Client: A tyrosine sits on a strand of my target, an aminoacyltransferase from Oenococcus oeni, right after another tyrosine. What would suit this surface?

The target sequence is: NKDVELVNLNEDEYNRFEQKNPKGSFYQSVLQKKYYEDSHQDSYLLGVKEKNEVLLTALMRKIKSHTGDVYEIVGGPLVDFENNNQIIAFFLKELHKYLKKKHAYYLRIVPNEKTQRVEN

The starting minibinder, 78 residues long, is: MESWAAAAQSRRAADPPLGKLAKEYNLPLLIYIKQDMSEEEKVELVKEVLGLDDEYDEEVKALIEFAEEMDKEFEAEQ

Structure prediction before any mutation:
């Protein structure tokens, strides 16, 4: 907790976590980020680090609306199978602070927790 | 929009300190997780994010209901 922080990741850091975690959603891939870029949508590669170890990643996009900015994570965040409620709660707490500074009005998350231990 | 504002005002009318707290938390920034979570799990998560204790359980339930209503409107517009 004391050494845990929410950060922006570069693509190499993000990909290293994704490659080691085969249970992630393709909606959380760098290819999906390129799709957002091609669609002129801002997007962010976020991570939670503890002493330089990435524990969680999230690709988040910004959706403009007439009411205000909506931020969305689809198929994430990416975490281990094991009980990571503390890491997820930390992520949401820090992201809430971050998005308040950006004057966001809504953060929606569509998790895709149906990852299999066995590949497919 | 007007239905969101009217609903929020109606829910806060009986508890003015909560209405002021909701304004201070920038109530429009709500966290909605579109997954089948139990109500208890949602309440505990929101309490931890906002730094609230058990005395706010009813207010947190109301915020979650509001966020769910907002998300339905959001999806209908997409």
């Amino acid at each position: 907790n004391k050494d845990v922080e929410l950060v922006n990741l570069n693509e190499d850091e993000y990909n290293r976590f994704e490659q080691k975690n085969p249970k992630g959603s393709f909606y959380q891939s760098v290819l999906q980020k390129k799709y957002y870029e091609d669609s002129h949508q801002d997007s962010y590669l976020l991570g939670v680090k503890e002493k330089n170890e990435v524990l969680l990643t999230a690709l988040m996009r910004k959706i403009k609306s007439h009411t205000g900015d909506v931020y969305e994570i689809v198929g994430g965040p990416l975490v281990d199978f094991e009980n990571n409620n503390q890491i997820i709660a930390f992520f949401l707490k820090e992201l809430h602070k971050y998005l308040k500074k950006k004057h966001a009005y809504y953060l929606r998350i569509v998790p895709n927790e149906k990852t299999q231990r066995v590949e497919n | 929009m007007e239905s969101w504002a009217a609903a929020a005002q109606s829910r806060r009318a009986a508890d003015p300190p909560l209405g002021k707290l909701a304004k201070e938390y920038n109530l429009p920034l709500l966290i909605y997780i579109k997954q089948d979570m139990s109500e208890e799990e949602k309440v505990e998560l929101v309490k931890e994010v906002l730094g609230l204790d058990d005395e706010y359980d009813e207010e947190v339930k109301a915020l979650i209901e509001f966020a769910e209503e907002m998300d339905k409107e959001f999806e209908a517009e997409q």

Consultant: Every structure and outcome here reflects how a predictive model sees the interface, and none is a laboratory measurement. Each trial changes binder residues in the current lead, initially the starting design, and is compared with that lead.

Client: What comes of Met1 to Leu and Leu30 to Tyr in loops, with Val49 to Tyr in helix 3?

Consultant: The calculation disfavors them. Neither the start nor this variant docks convincingly, so contacts cannot explain why.

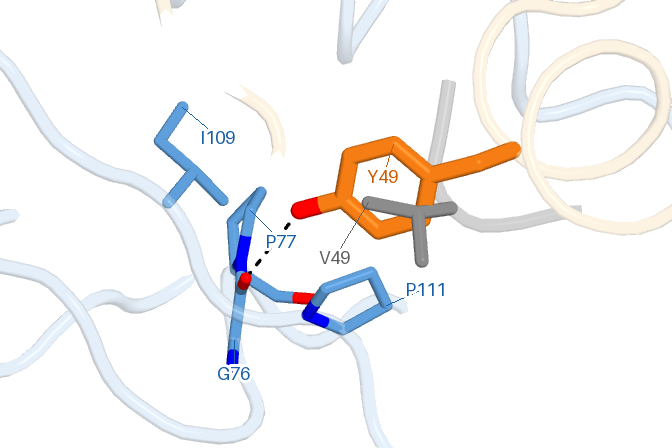
Val49 to Tyr near target Pro77, Ile109 and Pro111, with the old binder overlaid on the new pose (old side chain gray, new orange, target blue). Here and below, any dashes link polar atoms that lie close in one sampled model; the text counts only contacts that most of the models share.

Client: And Asn26 to Asp and Leu30 to Phe in a loop, with Asp71 to Gln in helix 4?

Consultant: These are predicted to impair binding. A negative charge moves and an aromatic ring arrives, but the binder's placement stays uncertain.

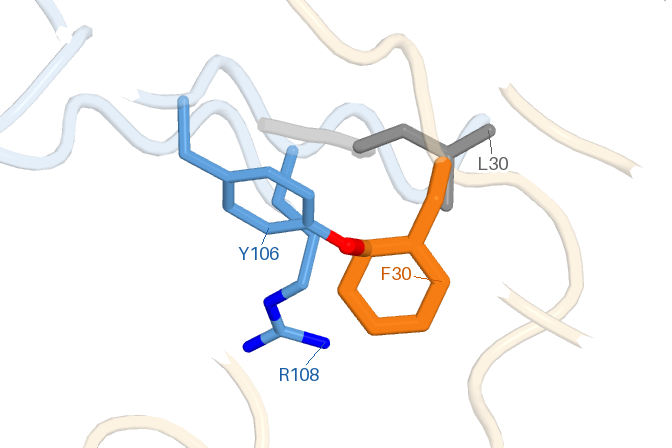
Leu30 to Phe, overlaid near target Tyr106 and Arg108.

Client: What about Leu45 to Ile in helix 3 and Phe74 to Glu in helix 4?

Consultant: That pair is also disfavored. Without a reliable pose, the altered branching and the swap of a ring for an acid are both suspects.

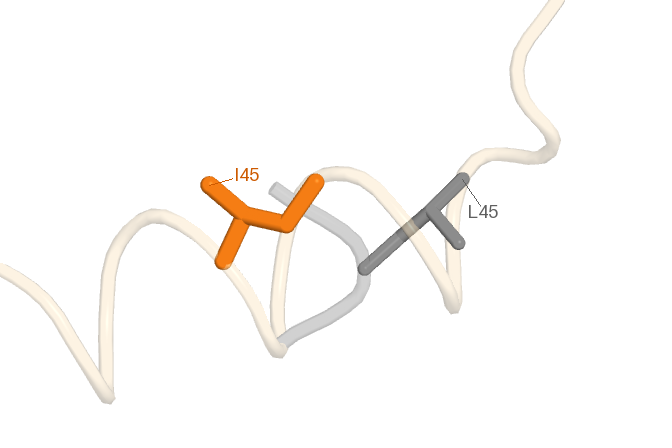
Leu45 to Ile, overlaid, with no target residue close enough to draw.

Client: Suppose we change loop residue Lys34 to Gly, along with Phe74 to Val?

Consultant: Predicted binding stays about level. Trimming both side chains yields no dependable pose, and the current lead stands.

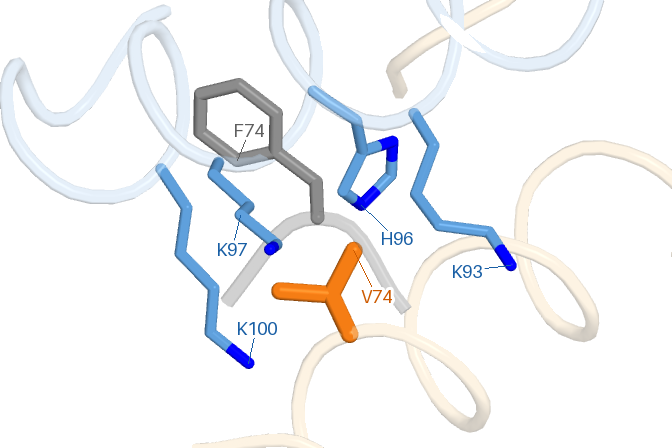
Phe74 to Val, overlaid near target Lys93, His96 and Lys100.

Client: How about Asn26 to Arg and Gln35 to Lys in loops, plus Glu75 to Val in helix 4?

Consultant: The calculation is roughly indifferent. The more positive binder still has no clear placement, and these changes are dropped.

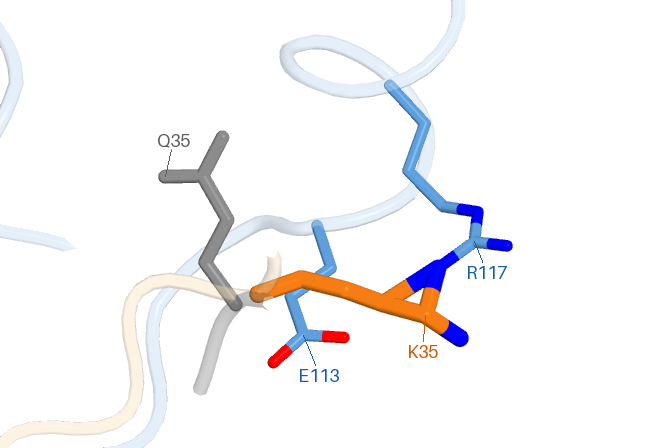
Gln35 to Lys, overlaid near target Glu113 and Arg117.

Client: What of Asp15 to Asn in a loop and Tyr32 to Asp in the binder's strand?

Consultant: Binding is expected to suffer. Aspartate generally suits strands poorly, though no trustworthy interface is available to support that explanation.

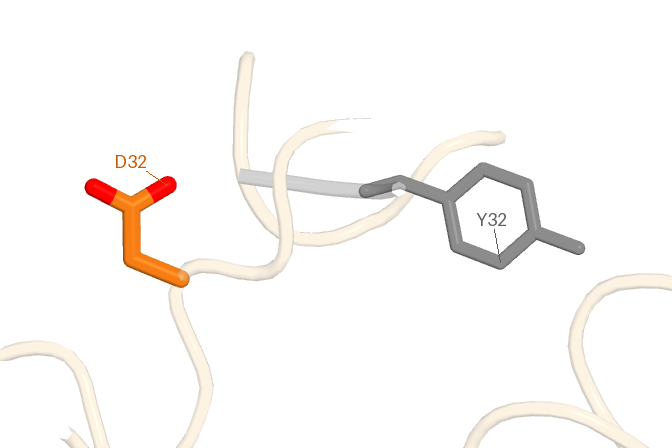
Tyr32 to Asp, overlaid, with no target residue within drawing range.

Client: And loop residue Leu29 to Val, with Val49 to Gln?

Consultant: They are disfavored. Both reduce hydrophobic character, but the docking is too uncertain to show whether that matters.

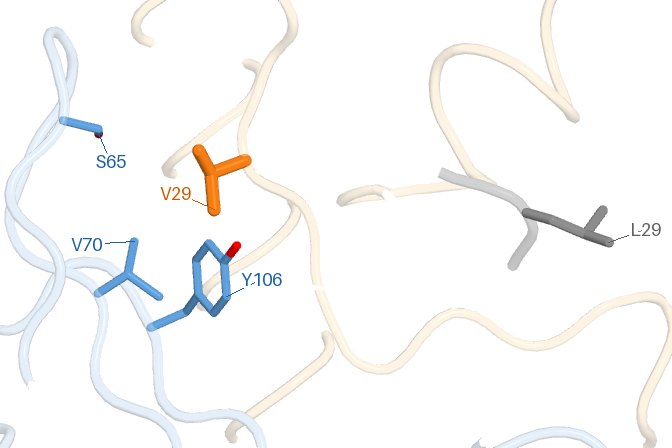
Leu29 to Val, overlaid near target Ser65, Val70 and Tyr106.

Client: What happens with Glu48 to Asp in helix 3 and Met70 to Arg in helix 4?

Consultant: The prediction hardly moves. The pose remains unresolved, and neither change is kept.

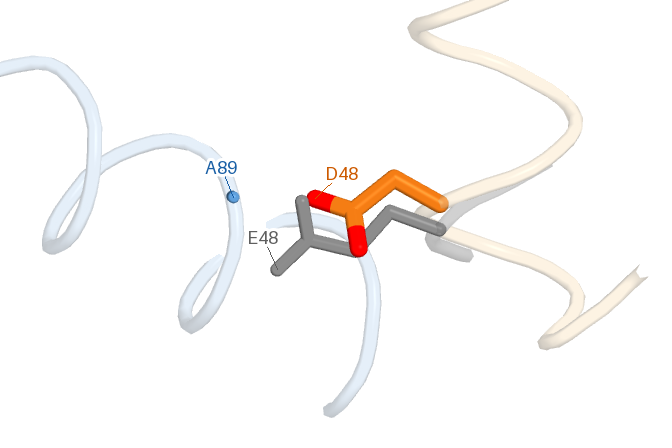
Glu48 to Asp beside target Ala89.

Client: How do Met1 to Glu and Glu48 to Lys fare?

Consultant: They come out about even with the current lead, which remains the start. Adding one charge and reversing another does not settle the docking.

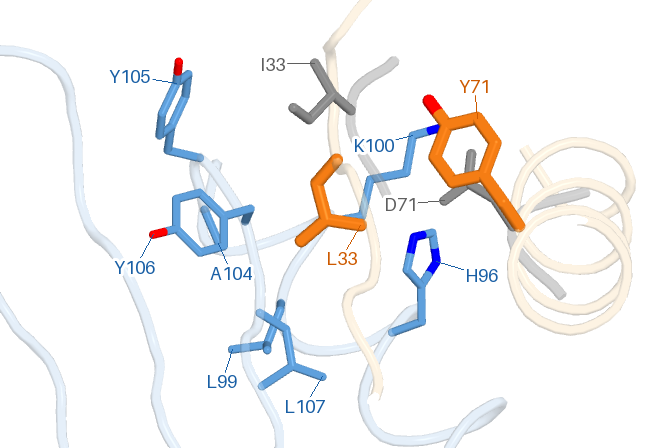
Ile33 to Leu and Asp71 to Tyr, overlaid near target His96, Tyr105, Tyr106 and Leu107.

Client: Going back to the trial just before that pair, what about Ile33 to Leu in the strand, with Asp71 to Tyr?

Consultant: That one is disfavored against the start. It too lacks a credible pose, so no contact accounts for the result.

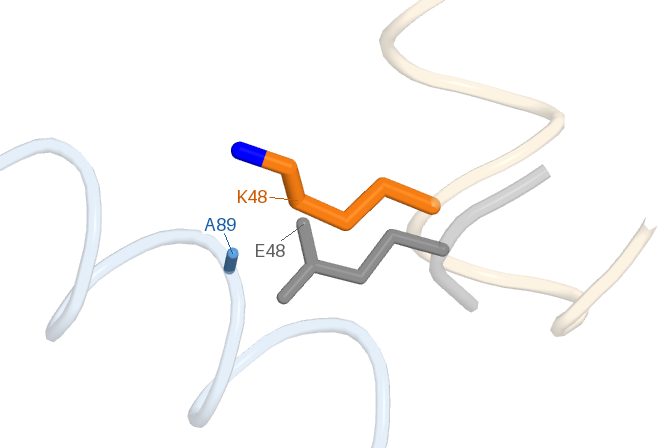
Glu48 to Lys beside target Ala89.

Client: What about Lys34 to Thr and Gln35 to Met, in the loop after the strand?

Consultant: They are predicted to improve binding, and this becomes the current lead. A well-defined pose appears, with binder Thr34 hydrogen bonding backbone to backbone with target Ile109, while binder Met35 grazes target Ile88 and Pro111. Threonine's preference for extended backbone may help the strands pair, though neither change is tested alone.

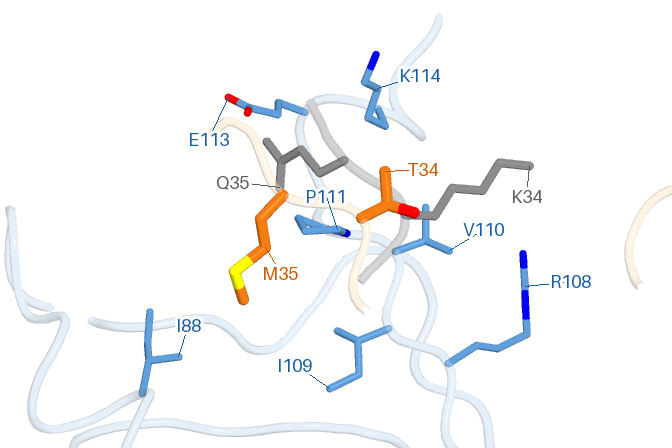
Lys34 to Thr and Gln35 to Met beside target Ile88, Ile109 and Pro111.

Client: And loop residue Leu27 to Asn, with Tyr32 to Ser?

Consultant: The calculation favors them, and both carry forward. Binder Leu27 only brushes target His96, whereas Asn27 makes a backbone hydrogen bond to target Lys100. Binder Ser32 keeps the tyrosine's backbone bonds with target Leu107 and Ile109, and rests against target Arg108 as well as Tyr106. Binder Glu48 also gains contact with target Ala89. A small residue at 32 may let the strands fit better, but the new hydrogen bond could matter as much.

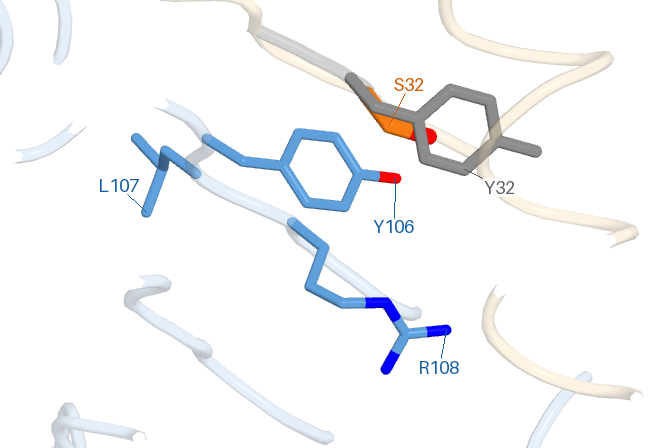
Tyr32 to Ser beside target Tyr106, Leu107 and Arg108.

Client: What follows from Ala7 to Leu in a loop, Tyr25 to Gln in helix 2, and Ile33 to Leu?

Consultant: The set is predicted to impair binding greatly. Binder Glu2 loses its hydrogen bonds to target Ser65 and His66, and position 7 has no lasting contact either way. Yet binder Leu33 sits more fully on target Ile109, and binder Gln25 and Asp71 gain backbone hydrogen bonds to target Lys100 and Tyr106, respectively. The contacts do not explain so large a drop.

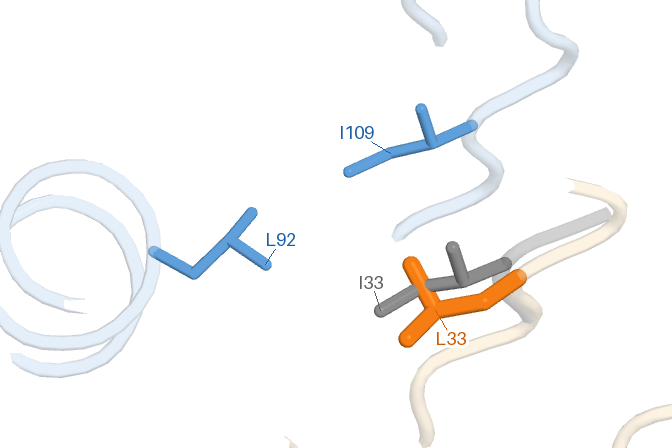
Ile33 to Leu beside target Leu92 and Ile109.

Client: How about Pro28 to His, Leu30 to Tyr and Thr34 to Val, in the loops flanking the strand?

Consultant: These are strongly disfavored, and the defined pose disappears. In the current lead, binder Pro28 skims target His96 and Lys100, and binder Leu30 pairs with the backbone of target Tyr105 and Leu107. Binder Thr34 offers its hydroxyl to the backbone of target Ile109. Valine has a similar shape but cannot make that bond, a plausible cost, though the other changes may share the blame.

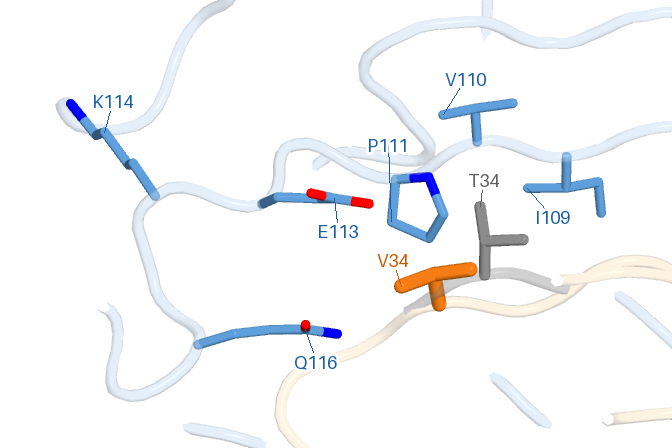
Thr34 to Val beside target Ile109, Val110 and Pro111.

Client: What of loop residue Ala5 to Arg, with Leu30 to Pro and Ile33 to Leu?

Consultant: Predicted binding improves, making this the current lead. Binder Pro30, lacking an amide hydrogen, gives up the backbone bond with target Tyr105, but keeps the one with Leu107 and still lies against Tyr106. Binder Leu33 nestles against target Ile109, which isoleucine only grazes. Binder Arg5 loses alanine's contacts with target Thr67 and Tyr105, and binder Glu2 lets go too. Meanwhile binder Met70 meets target Tyr105 and Tyr106, and binder Phe74 meets target Ile63.

Proline may stiffen the approach to the strand. Leu33 also appears in disfavored trials, so its own worth is unclear.

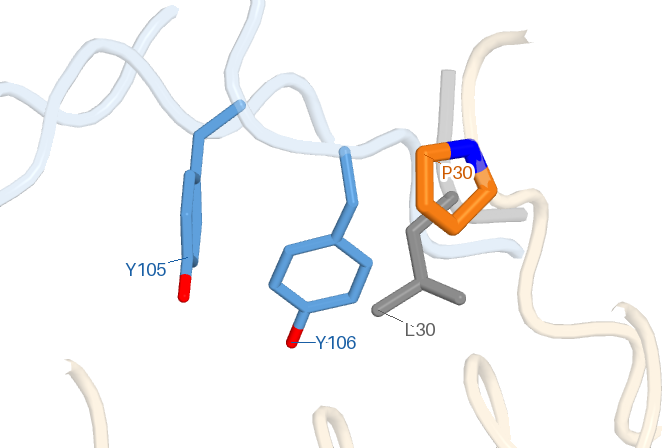
Leu30 to Pro beside target Tyr105 and Tyr106.

Client: And Asn26 to Glu, Pro30 to Tyr and Ser32 to Phe?

Consultant: The calculation disfavors them heavily. The strand's backbone bonds survive, but binder positions 30 and 32 both stop pressing on target Tyr106. Backbone hydrogen bonds from binder positions 26 and 27 to target Lys100 vanish, as does that from binder Leu29 to target His96. Binder Trp4 also leaves target Tyr105. The added rings may crowd Tyr106 and displace the loop, although Glu26 could contribute.

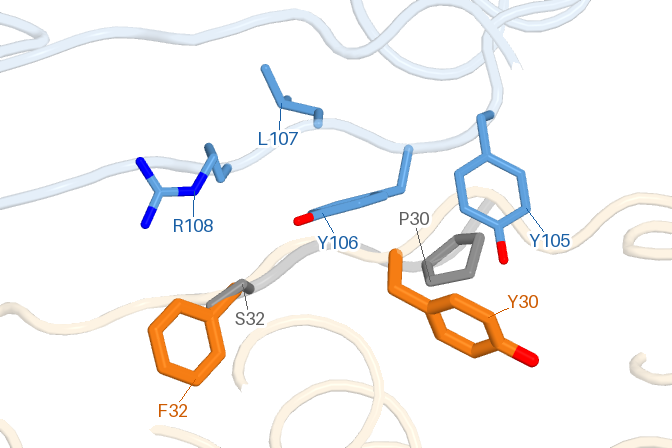
Ser32 to Phe and Pro30 to Tyr beside target Tyr105, Tyr106 and Arg108.

Client: What about Trp4 to Leu in a loop, Gly19 to Ser in helix 2 and Phe66 to Leu in helix 4?

Consultant: This set is favored and kept. Binder Leu4 gives up tryptophan's contact with target Tyr105, and positions 19 and 66 have no persistent target contact before or after. Binder Met70 gains a backbone hydrogen bond to target Tyr106, so the benefit may be indirect, perhaps through the seating of helix 4.

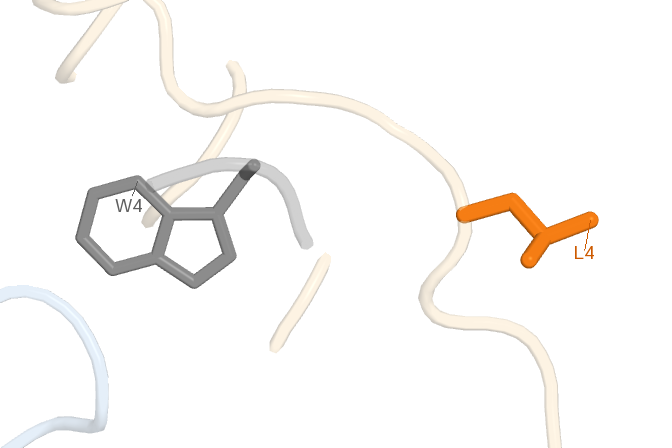
Trp4 to Leu, overlaid, with no target residue near enough to show.

Client: How does Ala7 to Leu fare alongside Ser10 to Arg and Arg11 to Lys in helix 1?

Consultant: Together they are predicted to impair binding. Binder Leu7 loses alanine's light touch on target Thr67 and Tyr105, while positions 10 and 11 remain without steady contacts. Binder Leu4 and Arg5 reach those same target residues, but binder Met70 loses its backbone bond to target Tyr106, which may outweigh the gains.

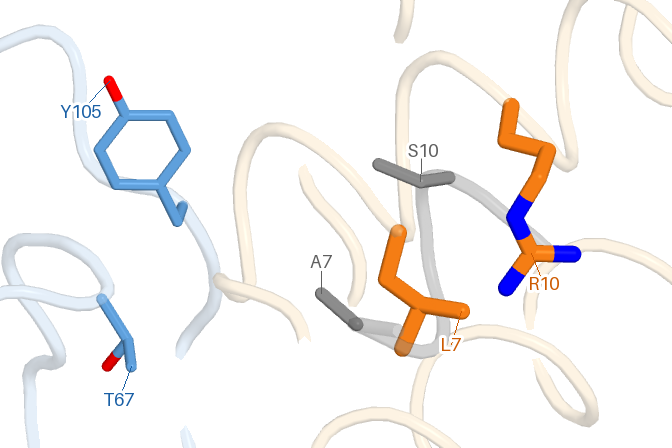
Ala7 to Leu and Ser10 to Arg near target Thr67 and Tyr105.

Client: Which design comes out best overall?

Consultant: The one carrying Trp4 to Leu, Ala5 to Arg, Gly19 to Ser, Leu27 to Asn, Leu30 to Pro, Tyr32 to Ser, Ile33 to Leu, Lys34 to Thr, Gln35 to Met and Phe66 to Leu. It is strongly favored over the start, with a confidently predicted interface.

Its sequence is: MESLRAAAQSRRAADPPLSKLAKEYNNPLPISLTMDMSEEEKVELVKEVLGLDDEYDEEVKALIELAEEMDKEFEAEQ

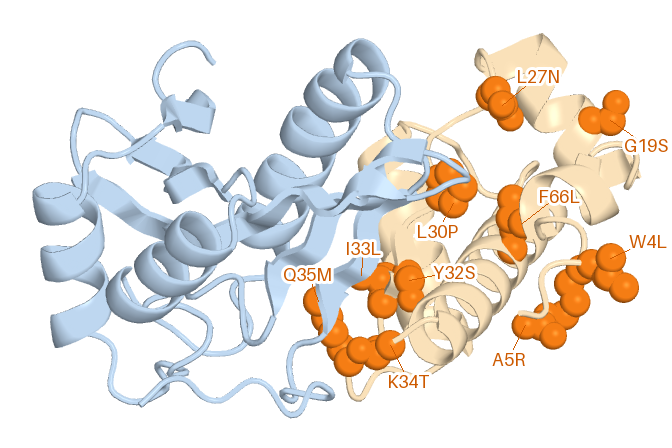
The whole final complex, with the target pale blue, the binder pale orange and side chains that differ from the start as orange spheres.

Client: So what does this target want from a binder?

Consultant: The predictions favor backbone pairing with target Leu107 and Ile109 through binder positions 30, 32 and 34. The preferred combination has proline at 30, a small serine at 32 and threonine's hydroxyl at 34, with aliphatic side chains at 31 and 33 against those same target residues.

Hydrophobic support surrounds that strand in the model. Binder Leu29 lies against target His96, Leu99, Ala104 and Tyr106, while binder Leu45, Val49 and Leu50 cover the target helix at Ala89, Leu92 and His96. Binder Met70 meets the paired tyrosines, and binder Phe74 covers target Ile63, Val70 and Arg108. Among polar contacts, binder Asp71 and Glu75 form salt bridges with target Arg108, and binder Asn26 makes a backbone hydrogen bond to target Lys100.

The predictions lean against aromatic rings at binder positions 30 and 32, leucine at 7 and loss of the hydroxyl at 34. All of those changes come bundled with others, so each warning is an inference.